# Substitutions in an antibody Fv against arsenate reductase

The target was arsenate reductase from Rhodobacterales.

Target sequence: MRIFSLKTCDTCRKAIKALRAAGHDPVVIDVRADGIAEADLTALIDRFGDDLINRSSATWRQLSDTERAGAPDVLLGAHPTLMKRPVVLNGDVWTLGWKADAQAAHLGQTSGA

Starting Fv, numbered sequentially along each chain: VH: QVQLQESGPGLVKPSETLSLTCTVSGFSITSGFWHWVRQAPGKGLEWLGVIFSKGSAYYNTPFTSRLTISVDTSKNQFSLKLSSVTAADTAVYYCARRGPYNNWHWGQGTLVTVSS VL: EIVLTQSPDFQSVTPKEKVTITCRASQSVYNRLHWYQQKPDQSPKLLIKHAKTLESGIPSRFSGSGSGTDFTLTINSLEAEDAATYYCQQTYLSVSTFGQGTKLEIK

Everything said here about structures and binding came from computed predictions, not from measurements.

## Step 1: light-chain S94K

With light-chain S94K, the Fv was expected to be a weaker binder. The serine had hydrogen-bonded to the backbone of target G70 and paired its own backbone with target A69. The variant could not be placed reliably, perhaps because lysine was too long for so close an approach. The starting Fv remained the working design.

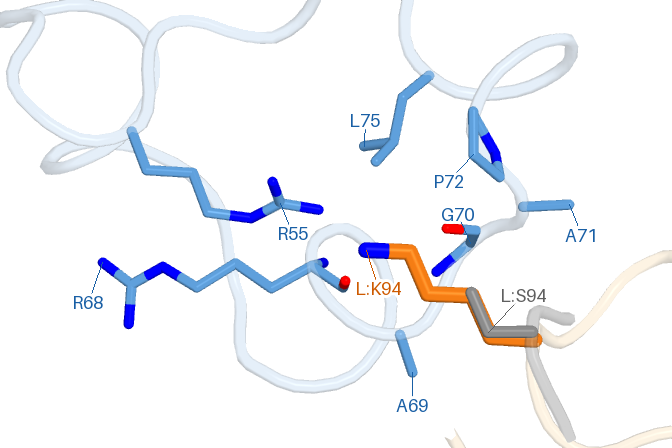
Light-chain S94K, laid onto the earlier pose near target A69 and G70, with the old side chain gray, the new one orange and target residues blue. Dashes in these pictures mark polar contacts in a single prediction; the discussion ignores those that don't recur across predictions.

## Step 2: heavy-chain F52Y, K54S and A57T

Heavy-chain F52Y, K54S and A57T together were expected to give a much stronger binder, and all entered the working design. Y52 lay against target D50 and P72, as the phenylalanine had. Where K54 had rested on target D51, S54 hydrogen-bonded to D50. Position 57 made no lasting contact either way. A short hydroxyl side chain plausibly suited that carboxylate, but no substitution could be credited alone.

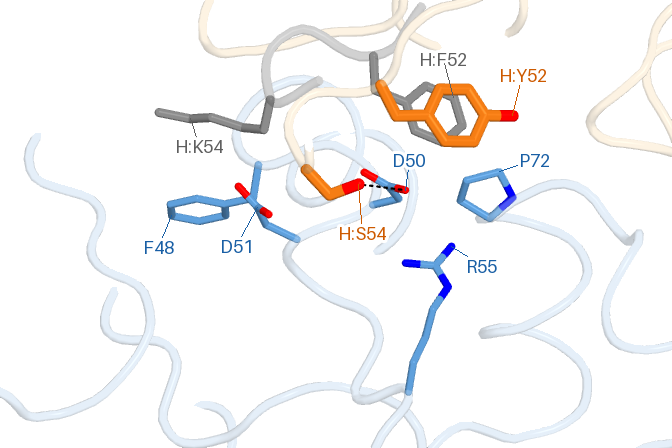
Heavy-chain F52Y and K54S beside target D50, D51 and P72.

## Step 3: heavy-chain Y52R and Y101N

Heavy-chain Y52R with Y101N was expected to be a much weaker binder and was dropped. Y52 had covered target D50 and P72, and Y101 had met target A39 and T42. No dependable pose emerged, possibly because broad aromatic surfaces had been removed.

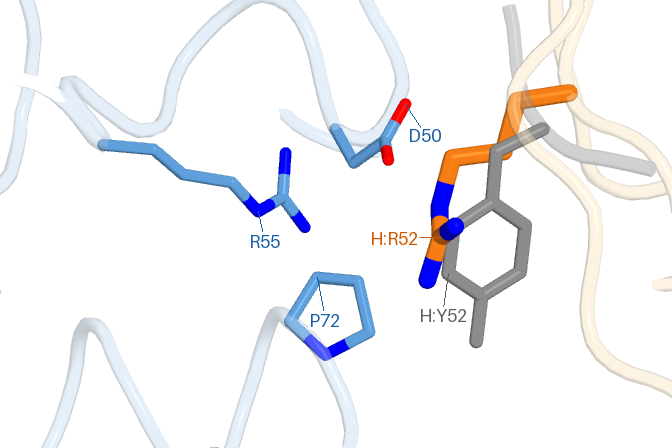
Heavy-chain Y52R, laid onto the earlier pose near target D50, R55 and P72.

## Step 4: heavy-chain S54D and light-chain L93N

Pairing heavy-chain S54D with light-chain L93N was expected to weaken binding greatly, so neither was kept. S54 had hydrogen-bonded to target D50, and L93 had touched target A69. The variant's placement was uncertain. Repulsion between aspartates, loss of a nonpolar contact, or both could have been responsible.

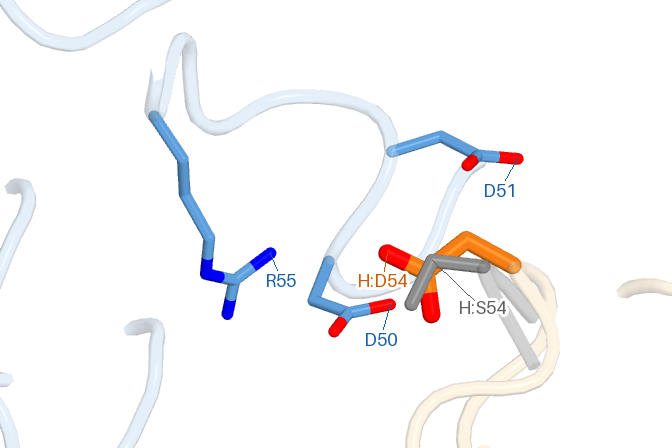
Heavy-chain S54D, overlaid on the earlier pose near target D50 and D51.

## Step 5: heavy-chain S54Y, P100N and Y101L

Heavy-chain S54Y, P100N and Y101L produced what was expected to be a much weaker binder, leaving the working design unchanged. S54 had bonded to target D50, P100 had rested on target D46, and Y101 on target A39 and T42. With all these disturbed and no trustworthy pose, the cause stayed unresolved.

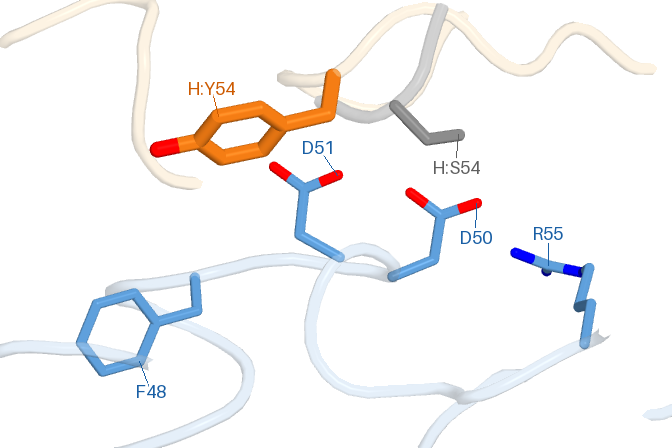
Heavy-chain S54Y, laid onto the earlier pose near target F48, D50 and D51.

## Step 6: heavy-chain Y101D

Heavy-chain Y101D alone was expected to make a much weaker binder and was discarded. It removed the ring that had lain on target A39 and T42, and the complex became ill-defined. Aspartate probably offered too little surface, and target E38 may have repelled it.

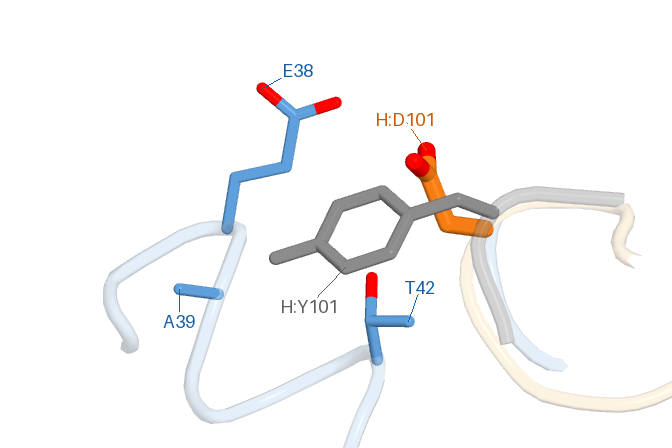
Heavy-chain Y101D, overlaid on the earlier pose near target E38, A39 and T42.

## Step 7: light-chain Y92N

After light-chain Y92N, a much weaker binder was expected, so tyrosine stayed. Y92 had formed a backbone hydrogen bond with target A71 and leaned on target V74. The new contacts could not be assigned, but a small amide seemed a poor replacement for a ring beside valine.

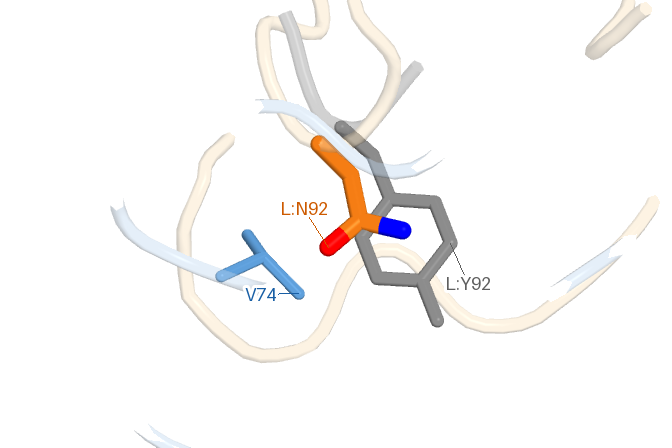
Light-chain Y92N with target V74.

## Step 8: heavy-chain S53D, R98L and Y101D

The variant with heavy-chain S53D, R98L and Y101D was expected to be a much weaker binder and was set aside. S53 had grazed target F48 and G49, and R98 had formed a salt bridge with target D73. No reliable pose was found. Extra negative charge probably suited this acidic surface badly, although Y101D alone had already caused a large predicted loss.

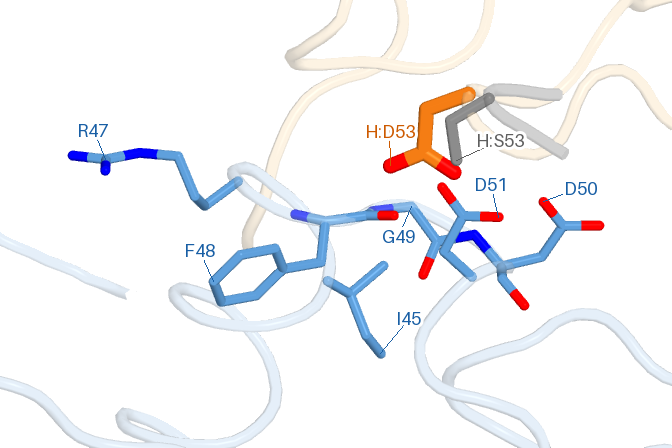
Heavy-chain S53D, laid onto the earlier pose near target F48, G49 and D50.

## Step 9: light-chain L93M

Light-chain L93M was expected to yield a much weaker binder and was not adopted. Leucine had sat against target A69, whereas the methionine variant had no settled position. Since both residues are hydrophobic, leucine's branched shape may have mattered.

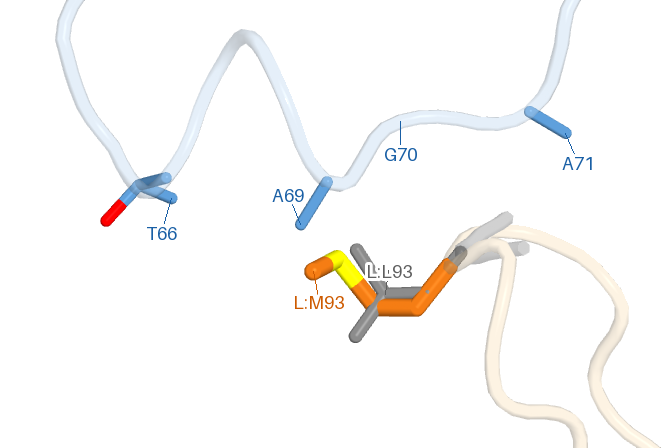
Light-chain L93M, overlaid on the earlier pose near target T66 and A69.

## Step 10: heavy-chain G99K and light-chain S94Y

From heavy-chain G99K with light-chain S94Y, the expectation was a much weaker binder, and neither went forward. G99 had skimmed target D46, while S94 had bonded to the backbone of target A69 and G70. Either larger side chain might have crowded the interface, but the pose was too uncertain to tell.

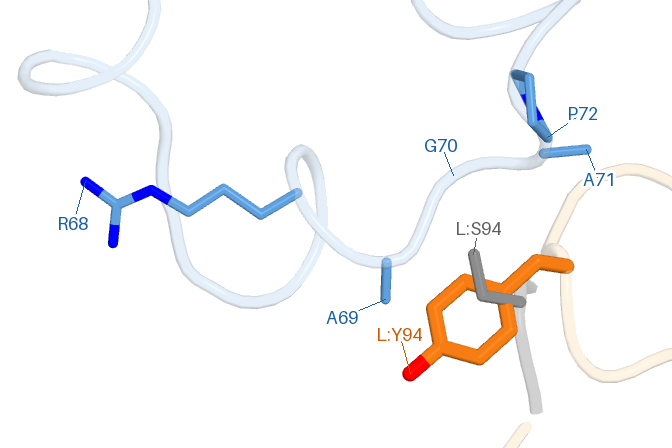
Light-chain S94Y with target A69, G70 and A71.

## Step 11: heavy-chain T30S

Heavy-chain T30S was expected to be a stronger binder and became the working design. Threonine had made no lasting contact, and serine only brushed target R47, but neighboring heavy-chain S31 now rested on target D46. Removing a methyl group may have let the loop settle differently.

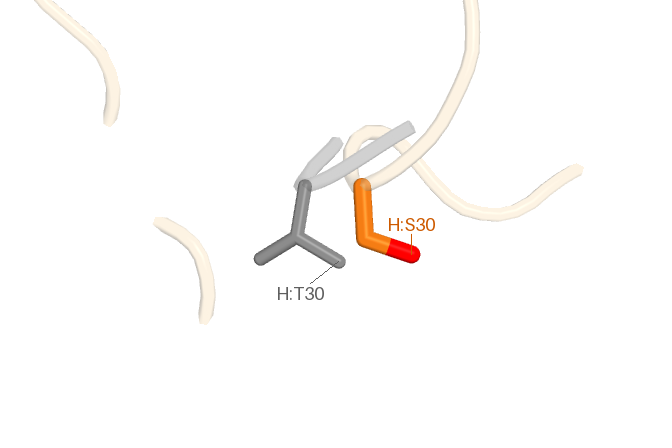
Heavy-chain T30S, with the old binder laid onto the new pose and no target residue close enough to draw.

## Step 12: heavy-chain G32N and P100Y

With heavy-chain G32N and P100Y, a weaker binder was expected, and both were dropped. The glycine's backbone bonds to target D46 gave way to a bond from asparagine to that residue's backbone. Y100 kept proline's contact with target T42 but not D46. Elsewhere in the heavy chain, S31 left target D46 and Y58 lost a bond to target D50, while F33 and S53 gained contacts. A poorer fit around D46 may have outweighed those gains.

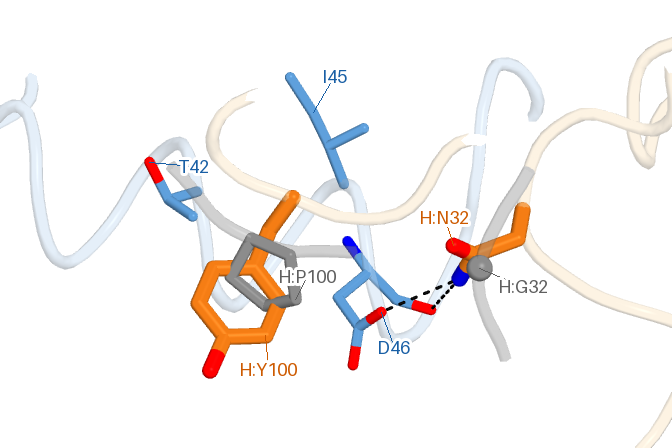
Heavy-chain P100Y and G32N beside target T42, I45 and D46.

## Step 13: light-chain L93N

On its own, light-chain L93N was expected to be a much weaker binder, so leucine stayed. Its packing against target A69 became a glancing touch along A69, G70 and A71, and heavy-chain S31 lost its packing against target D46. Together with L93M, this suggested a need for both nonpolar character and the right shape.

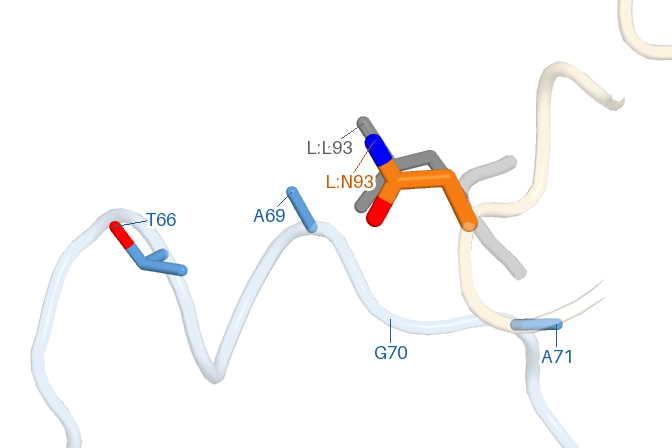
Light-chain L93N beside target A69, G70 and A71.

## Step 14: heavy-chain P100A and light-chain Y30S

Heavy-chain P100A with light-chain Y30S was expected to give a stronger binder, and both joined the working design. A100 retained target T42 and D46 and also reached I45, while light-chain position 30 had no lasting contact before or after. Heavy-chain S53 gained hydrogen bonds to target F48 and D50, as heavy-chain S31 lost packing and G32 lost backbone bonds at target D46. The loops may have reseated favorably, though neither substitution was tested alone.

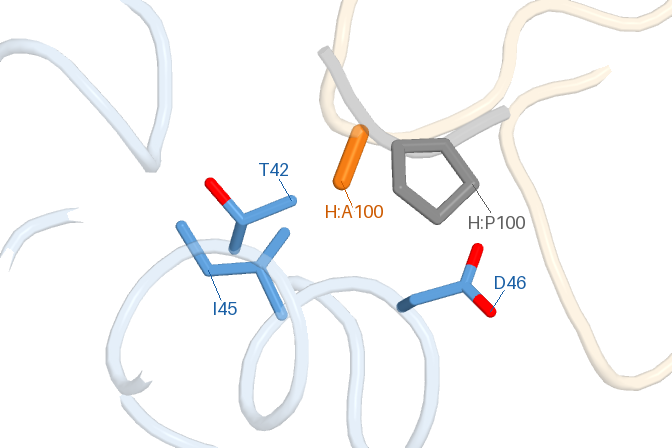
Heavy-chain P100A beside target T42, I45 and D46.

## Step 15: heavy-chain A100P and light-chain S94T

Heavy-chain A100P with light-chain S94T was expected to bind about equally well, so the working design stood. Threonine preserved serine's bonds to target A69 and G70. Proline lost target I45, and heavy-chain S53 lost its hydrogen bonds, but heavy-chain G32, Y52 and S56 gained contacts with target D46, G49 and D50, respectively. These exchanges may have balanced, leaving alanine's own advantage uncertain.

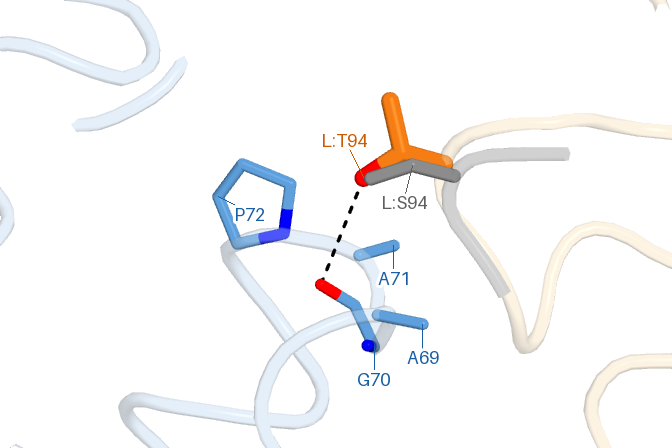
Light-chain S94T beside target A69 and G70.

## Step 16: heavy-chain N103F

Heavy-chain N103F was expected to make a weaker binder and was not retained. Neither residue touched the target steadily, so any effect was presumably indirect. Heavy-chain S53 lost its bonds to target F48 and D50, while heavy-chain S56 gained target D50 and light-chain R32 gained target V74. These shifts did not clearly explain the result.

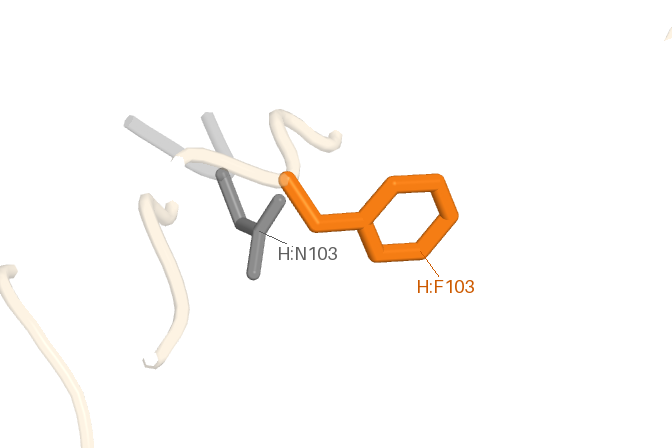
Heavy-chain N103F, with no target residue close enough to draw.

## Step 17: heavy-chain G32S and light-chain S94A

Carrying heavy-chain G32S and light-chain S94A, the Fv was expected to be a weaker binder, and neither substitution was kept. Position 32 only grazed target D46 either way. A94 preserved the backbone pairing with target A69 but lost the bond to G70, and heavy-chain Y58 lost its bond to target R55. The missing hydroxyl at 94 was a plausible cause, though not an isolated one.

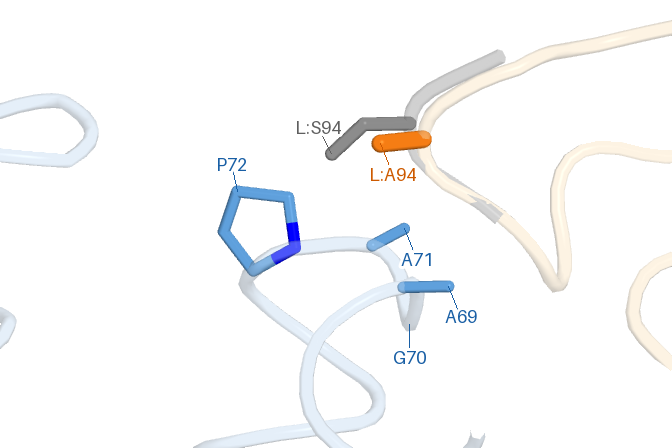
Light-chain S94A beside target A69 and G70.

## The resulting design and what the target wanted

The best design came from step 14 and was expected to be a much stronger binder than the start. It carried heavy-chain T30S, F52Y, K54S, A57T and P100A, plus light-chain Y30S, and its interface was predicted with confidence.

Final sequence: VH: QVQLQESGPGLVKPSETLSLTCTVSGFSISSGFWHWVRQAPGKGLEWLGVIYSSGSTYYNTPFTSRLTISVDTSKNQFSLKLSSVTAADTAVYYCARRGAYNNWHWGQGTLVTVSS VL: EIVLTQSPDFQSVTPKEKVTITCRASQSVSNRLHWYQQKPDQSPKLLIKHAKTLESGIPSRFSGSGSGTDFTLTINSLEAEDAATYYCQQTYLSVSTFGQGTKLEIK

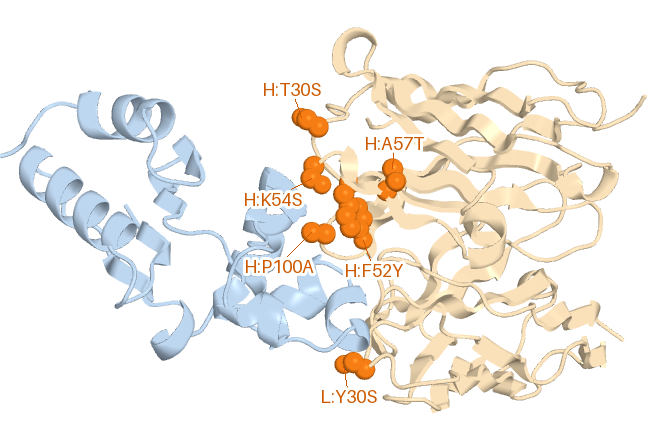
The whole final complex, with the target pale blue, the binder pale orange and side chains differing from the start as orange spheres.

In the heavy chain, the predictions favored small hydrogen-bonding side chains at 53 and 54 around target D50. Beside them, aromatic F33 covered target I45 and G49, Y52 covered target D50 and P72, and Y58 bonded to target R55. They also favored serine at 30, compact alanine or proline at 100 against the target helix, and keeping tyrosine at 101. Heavy-chain R97 and light-chain R32 supplied positive charges for target D46 and D73, respectively.

In the light chain, the predictions favored an aromatic ring at 92 against target V74, leucine at 93 against target A69, and a small hydroxyl side chain at 94 for the backbone of target G70. They disfavored designs that added acidic residues near the target's carboxylates, replaced light-chain Y92 or L93, or put bulk at light-chain 94. Larger residues at heavy-chain 32, 99 and 100 also fared poorly, though only combinations tested them.